Edits to an antibody Fv against a SnoaL-like domain-containing protein

The target was a SnoaL-like domain-containing protein from Pseudomonadota: MNSSSKELYTEQIRTYLAALERGDVGAICALFTPDAQIFSPFLGWMKPAPFFAKVNAASGKSTITPIDICVSATGAPRATGYFIYDWGLKDGSAVRFECVDVFEFDENAIIERMIIVYDTYPIRSTVGDKYA

The starting Fv had a heavy chain (HC) and a light chain (LC), each numbered sequentially: VH: QVQLVQSGAEVKKPGSSVKVSCKASGYTFTEYSISWVRQAPGQGLEWIGGIKFRLGTINYNAKFQGRVTITVDKSTTTAYMELSSLRSEDTAVYFCARRALGEFSPRGLVWGQGTTVTVSS VL: DIQMTQSPSSLSASVGDRVTITCKASQSVSIALAWYQQKPGKAPKFLIYAAHLKASGVPDRFSGSGSGTDFTLTISSLQPEDFATYFCQQSRGKSKTFGQGTKLEIK

Folding the sequences together gives this model.
Amino acid sequence: MNSSSKELYTEQIRTYLAALERGDVGAICALFTPDAQIFSPFLGWMKPAPFFAKVNAASGKSTITPIDICVSATGAPRATGYFIYDWGLKDGSAVRFECVDVFEFDENAIIERMIIVYDTYPIRSTVGDKYA
Amino acid sequence: QVQLVQSGAEVKKPGSSVKVSCKASGYTFTEYSISWVRQAPGQGLEWIGGIKFRLGTINYNAKFQGRVTITVDKSTTTAYMELSSLRSEDTAVYFCARRALGEFSPRGLVWGQGTTVTVSS
Amino acid sequence: DIQMTQSPSSLSASVGDRVTITCKASQSVSIALAWYQQKPGKAPKFLIYAAHLKASGVPDRFSGSGSGTDFTLTISSLQPEDFATYFCQQSRGKSKTFGQGTKLEIK
């Protein structure tokens, strides 16, 4: 009976990354609370459904290569997913970047906040208007 | 050491309002959510609403039809729940609760001692 | 709002019995389900979160299971201190609704 929130946070993040790779907006949004918030470097703060609808609308085939999942050293309800995103765009172009998503969880380990962290400089000229 | 201390019992007339306070101590007030729950005599638990500090959101049970307002005073680490247009069926014990953190947290779910509100004519 | 229906409403059992209490949601709540224990005149105690994880200090005889719409709380060997009312609560929706409760009484 020594299940821990660490294992559940890790499972939630793995599920998120798999759903993101598939482009499964419904499965992605099911991982978030109704009042969850996402920070995107390009888009600022958004709710999950409109954010992932924009990502889906801009996306073709993508590949996610997980690198690691880390949990909070302070015991906070926070964990990170570190991965390489090979993002295929609908126009046939592609971009590749390393991404760290910071997840914060509610009392039942459902995602209530996600902060997306990556270097936008290499991709701004290629994909900046894809969200417009 | 984690404590939620609520204001004292109140007797109210129908149509009036009640504002219950919940003073928090022993933790970082803005890191945890606060929920309000009531229990009428001999009845089950009813969620009233709550505030999530990290999100800056407040949610209410639709049953109360806009009669409830949750506010906070961060400087005194006190949450408030105000229920207006009181009816006799609002007679209950009102609890504030800080949500549990499941992992590692020795601080768990903490409840206030409860505030009895009696609505009678 | 998501409605939570518990079964049974009441249950009589003896010390040492295995008991199960169920909770059914009107729509999927994924794993966003908690269980509480409440004794008369006391505030509720948190038992289970995320459908199956035990809160700190909860005895091993308590376990939770389920996801989606159907959830179960199991007490594997009932002890005298376990006679109480048990509530489930979902947190998937904006309103965090409780089930109506299950009163567990000594036979």

All structures and outcomes here were computed, and none was confirmed by experiment.

The first round changed LC Ala50 to Asp. The alanine rested against target Asn108 and hydrogen-bonded to it through its backbone. Computed binding stayed about level, so the starting design remained the parent, the design on which the next edit was made. Asp50 still touched Asn108 but lost the hydrogen bond. The binder shifted, gaining some HC contacts and losing others, which may have balanced out.

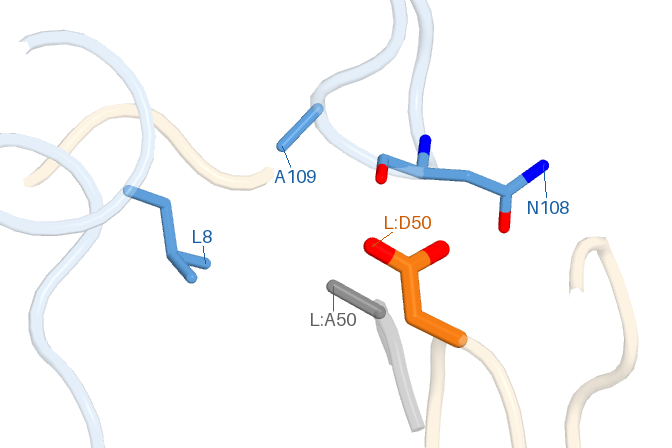
LC Ala50 to Asp, with the old side chain in gray, the new one in orange, and target Leu8, Asn108 and Ala109 in blue. The close-ups each come from a single predicted structure, whose polar contacts are dashed; only those that persist from model to model count as bonds in the text.

Round two changed HC Leu55 to Tyr in CDR-H2. The leucine lay against target Asp35, Glu112 and Arg113, with a backbone hydrogen bond to Gln37. The variant was predicted to bind far worse and was dropped. It could not be placed reliably on the target, so a poor fit for the bulky ring is only a guess.

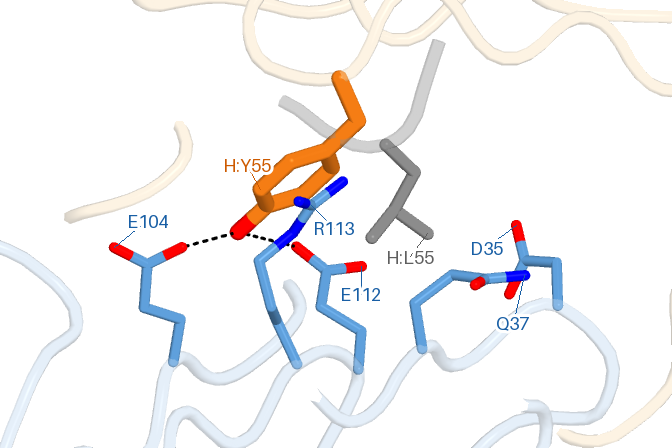
HC Leu55 to Tyr, with target Asp35, Gln37, Glu112 and Arg113.

Next came LC Arg92 to Met in CDR-L3, where the arginine hydrogen-bonded to the backbone of target Phe32. Computed binding went down, and the parent stood. The bound arrangement was uncertain, but a methionine side chain cannot donate a hydrogen bond, which plausibly mattered.

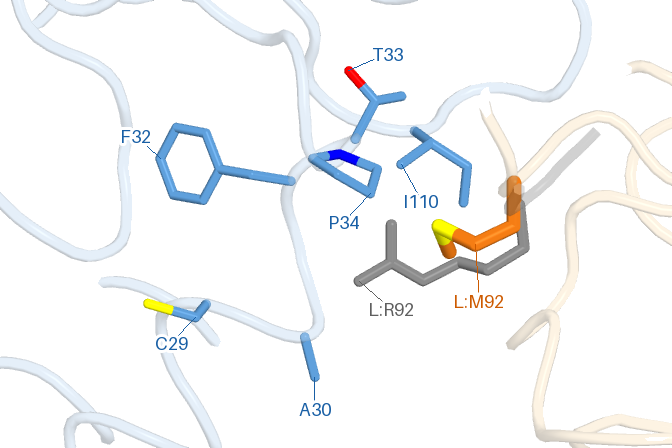
LC Arg92 to Met, with target Cys29, Ala30 and Phe32.

Round four changed LC His52 to Arg in CDR-L2, where the histidine only grazed target Ser3. This was a better predicted binder and became the parent. Arg52 found no consistent partner, while HC Arg99 lost its salt bridge to target Glu107 and HC Glu103 its hydrogen bond to target Ser5. These contacts did not explain the gain.

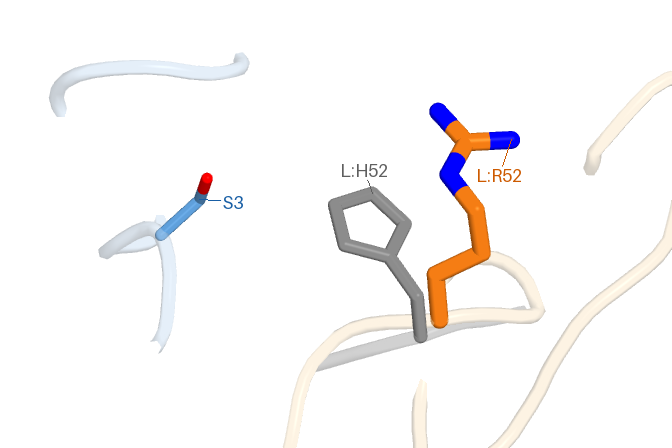
LC His52 to Arg, with target Ser3.

In round five, HC Thr57 to Ile replaced a residue that hydrogen-bonded to target Asp35. The edit was predicted to be tolerated, with no clear benefit, and was not kept. Ile57 leaned on Asp35 instead, and LC Lys94 formed a salt bridge with that aspartate, perhaps offsetting the lost bond and other lost HC contacts.

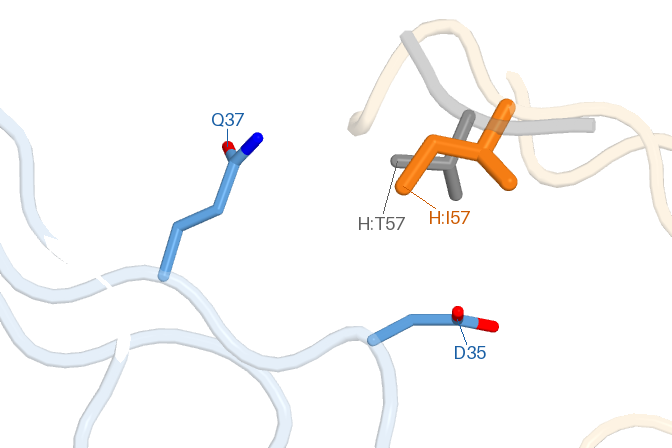
HC Thr57 to Ile, with target Asp35 and Gln37.

Round six took HC Arg99 to Ser in CDR-H3. In the parent, this arginine lay against target Glu107 without forming a salt bridge. The edit was predicted to stabilize the complex and was carried forward. Ser99 hardly reached Glu107, but HC Leu101 now settled against it. Removing a long, unpaired charged side chain may have let the loop fit more comfortably.

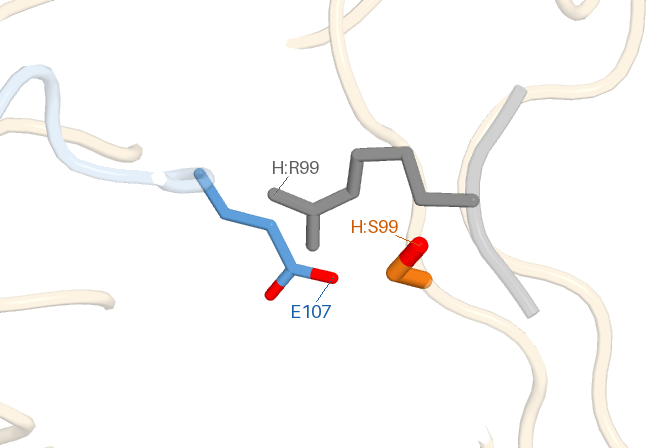
HC Arg99 to Ser, with target Glu107.

HC Asn59 to Met followed, at another hydrogen-bond partner of target Asp35. Computed binding was essentially unchanged, and the parent kept its asparagine. Met59 lay across target Pro34 and Asp35. As at HC position 57, nonpolar contact seemed able to stand in for a hydrogen bond to this target loop.

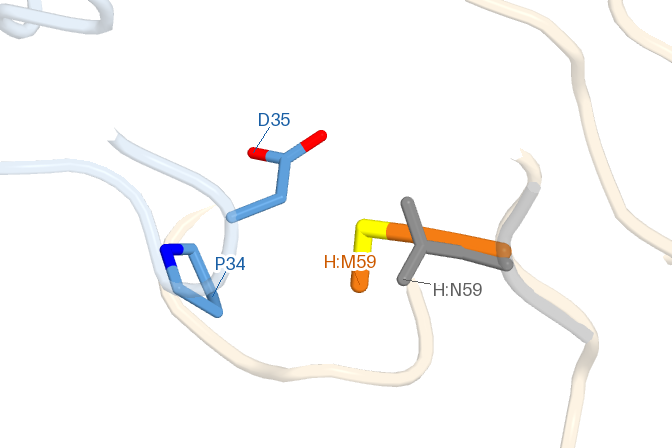
HC Asn59 to Met, with target Pro34 and Asp35.

Round eight changed HC Leu55 to Lys. The leucine touched target Asp35, Gln37, Glu112 and Arg113 and still made its backbone hydrogen bond to Gln37. The variant was predicted to bind better and became the parent. Lys55 lay along target Glu112 and formed a salt bridge with it. The binder shifted, costing HC Lys52 its salt bridges to target Asp35 and Glu112, but bringing LC Ser30 and Ile31 to target Gln12 and LC Ala50 to target Leu8. A flexible, positive side chain probably suited this acidic patch better than leucine or tyrosine, though the new LC contacts may also have contributed.

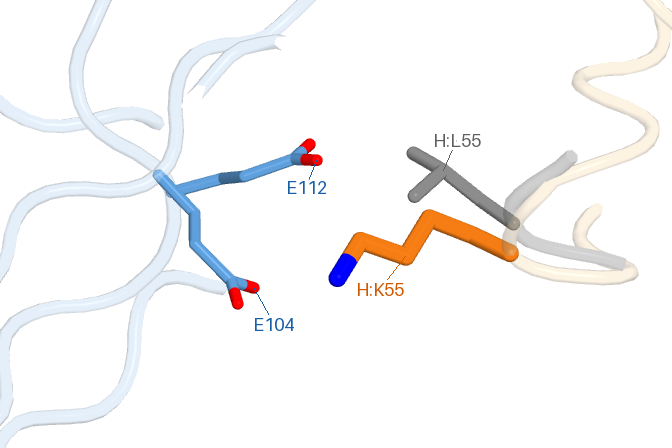
HC Leu55 to Lys, with target Glu104 and Glu112 and the old binder overlaid on the new pose.

Round nine combined HC Ser33 to Asp, LC Val29 to Ile and LC Arg92 to Tyr. Ser33 hydrogen-bonded to target Glu107, and Val29 brushed target Ile110. Arg92 by now bonded to the backbone of target Cys29, Ala30 and Phe32. The combination was a much poorer predicted binder and was discarded. In a shifted complex, Asp33 had no lasting contact and Ile29 still only brushed Ile110. Tyr92 touched target Thr33, Pro34 and Ile110, but of the backbone bonds it kept only that to Phe32. Repulsion between Asp33 and Glu107 and the loss of arginine's bonds were both plausible causes, which this round could not separate.

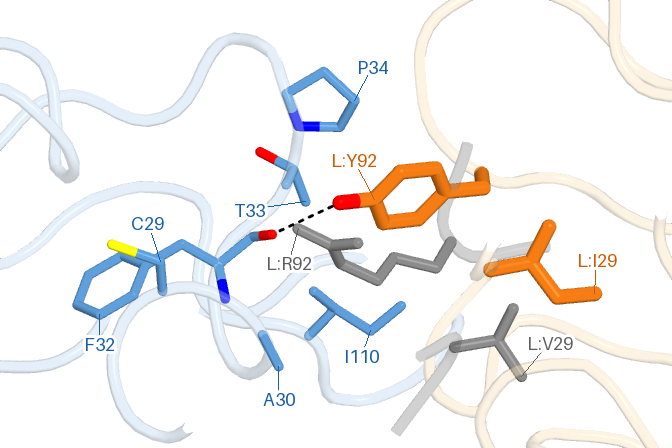
LC Arg92 to Tyr and LC Val29 to Ile, with target Cys29, Ala30, Phe32, Thr33, Pro34 and Ile110.

Round ten made a single edit, LC Arg92 to Ser, at the residue bonded to that same stretch of target backbone. Computed binding fell sharply, and the arginine stayed. No dependable bound structure emerged. Together with the methionine and tyrosine variants, the result suggested that this site, where a target helix ends, called for both arginine's reach and its ability to donate hydrogen bonds to backbone carbonyls.

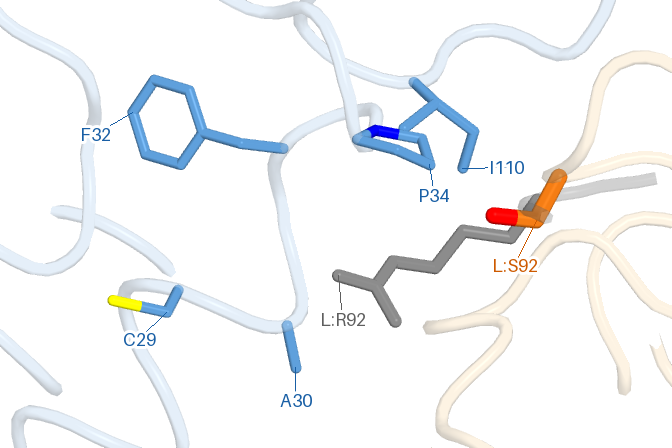
LC Arg92 to Ser, with target Cys29, Ala30 and Phe32.

Round eleven changed LC Ile31 to Leu in CDR-L1, where the isoleucine sat against target Gln12. The edit was predicted to be highly damaging and was rejected. Leu31 touched both target Leu8 and Gln12, but the binder moved. Despite new contacts with target Glu107 and Asn108, LC Ala50 left Leu8, and salt bridges were lost from HC Lys55 to target Glu112 and from LC Arg52 to target Glu7. Isoleucine's branching close to the backbone may have helped seat the LC on this helix.

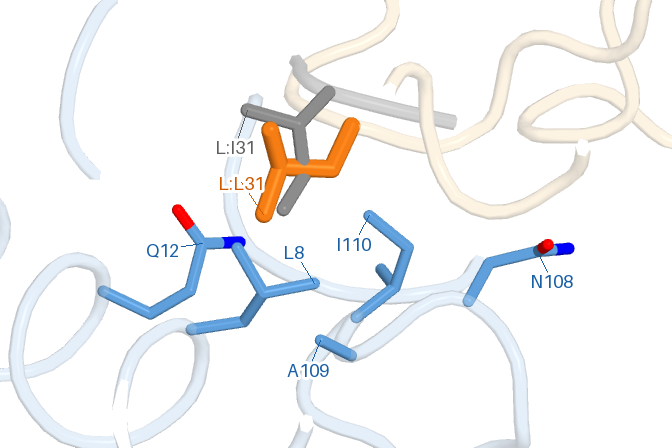
LC Ile31 to Leu, with target Leu8, Gln12 and Asn108.

Next was LC Ala32 to Gly, at an alanine nestled against target Asn108 and Ile110. This variant was predicted to bind much worse, so the parent stood. Gly32 made only faint contact with either residue, and HC Leu101 came away from target Glu107, although LC Ser91 gained a hydrogen bond to Asn108. Removing the methyl group probably left a gap and may have loosened the loop.

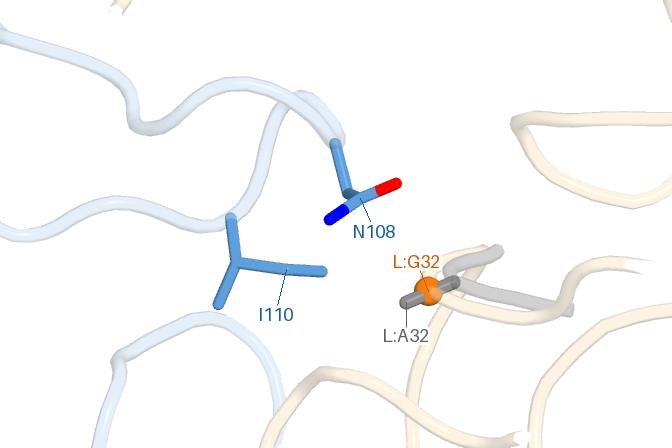
LC Ala32 to Gly, with target Asn108 and Ile110.

Round thirteen took LC Ser30 to Gln, replacing a hydrogen-bond partner of target Gln12. The edit was predicted to destabilize the complex and was set aside. Gln30 kept the bond and added contact with target Ala30 and Leu31, but LC Arg52 lost its salt bridge to target Glu7. The longer side chain may have disturbed the fit nearby, though its own contacts showed no defect.

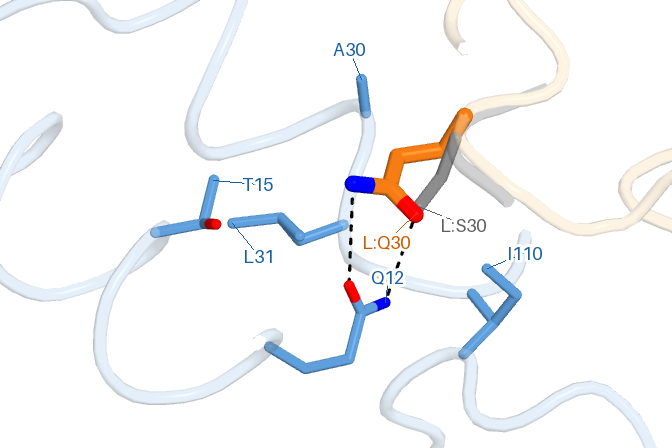
LC Ser30 to Gln, with target Gln12, Ala30 and Leu31.

In round fourteen, LC Lys94 to Thr shortened a side chain that rested on target Pro34. Computed binding hardly moved, and the parent was retained. Thr94 only skimmed Pro34, and HC Lys55 lost its salt bridge to target Glu112, suggesting that neither interaction was essential.

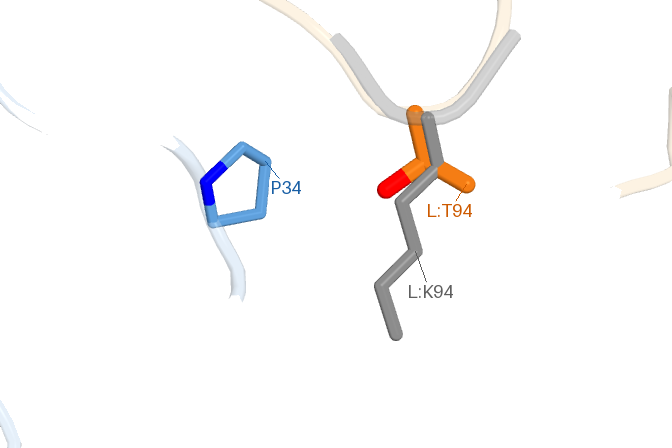
LC Lys94 to Thr, with target Pro34.

Round fifteen combined HC Ser99 to Met, HC Phe104 to Ser and LC Lys54 to Leu. In the parent, Ser99 hydrogen-bonded to target Glu107, Phe104 lay against target Gly75, and Lys54 had no regular partner. Together the edits were predicted to be advantageous, and all were kept. Met99 just grazed Glu107, and neither Ser104 nor Leu54 held a target contact. The salt bridges from HC Lys55 to target Glu112 and from LC Arg52 to target Glu7 disappeared. The contacts left the gain unexplained, and no single edit could be credited.

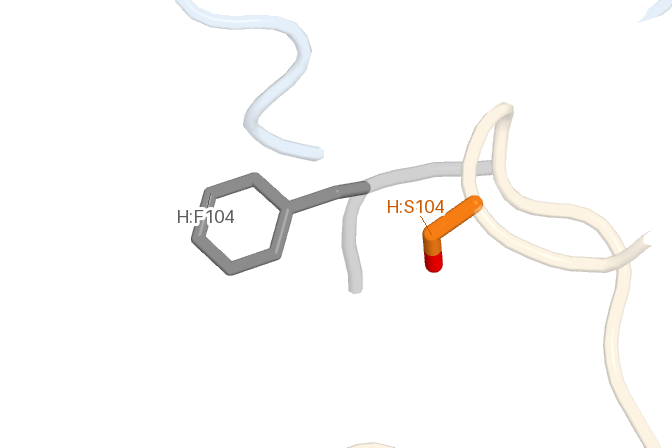
HC Phe104 to Ser, with the old binder overlaid on the new pose and no target residue near enough to draw.

That variant was the best overall, predicted to bind far better than the start and with a confidently modelled interface. It differed from the start at HC Lys55, Met99 and Ser104 and at LC Arg52 and Leu54.

Its sequence was: VH: QVQLVQSGAEVKKPGSSVKVSCKASGYTFTEYSISWVRQAPGQGLEWIGGIKFRKGTINYNAKFQGRVTITVDKSTTTAYMELSSLRSEDTAVYFCARMALGESSPRGLVWGQGTTVTVSS VL: DIQMTQSPSSLSASVGDRVTITCKASQSVSIALAWYQQKPGKAPKFLIYAARLLASGVPDRFSGSGSGTDFTLTISSLQPEDFATYFCQQSRGKSKTFGQGTKLEIK

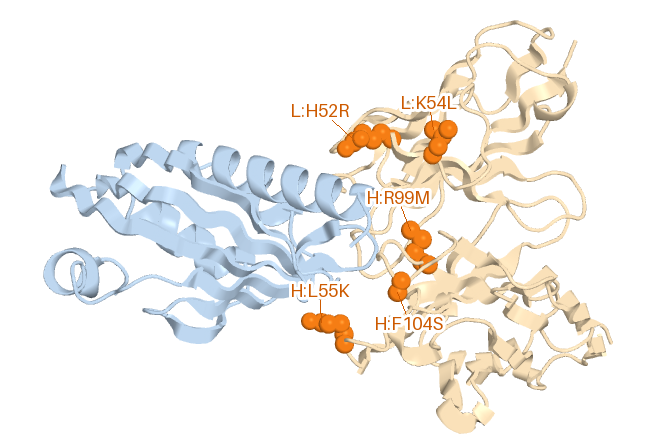
The final complex, with the target in pale blue, the binder in pale orange and side chains that differ from the start as orange spheres.

Against this target, the predictions favored arginine at LC 92, bonded to the backbone of target Cys29, Ala30 and Phe32. They also favored a precisely shaped CDR-L1: a small polar Ser30 at target Gln12, a branched Ile31 on target Leu8 and Gln12, and the methyl of Ala32 against target Asn108 and Ile110. The target's acidic residues were met by polar or positive partners, with HC Ser33 at Glu107, HC Lys52 at Asp106, HC Arg54 and Lys55 at Glu112, and LC Arg52 at Glu11. Positive charge was not favored everywhere, since serine outperformed arginine at HC 99.

HC 57, HC 59 and LC 94 tolerated the substitutions tried. The predictions argued against replacing LC Arg92, putting tyrosine at HC 55 or reshaping LC 30 to 32, even by edits that look conservative, and more tentatively against an acid at HC 33, facing target Glu107.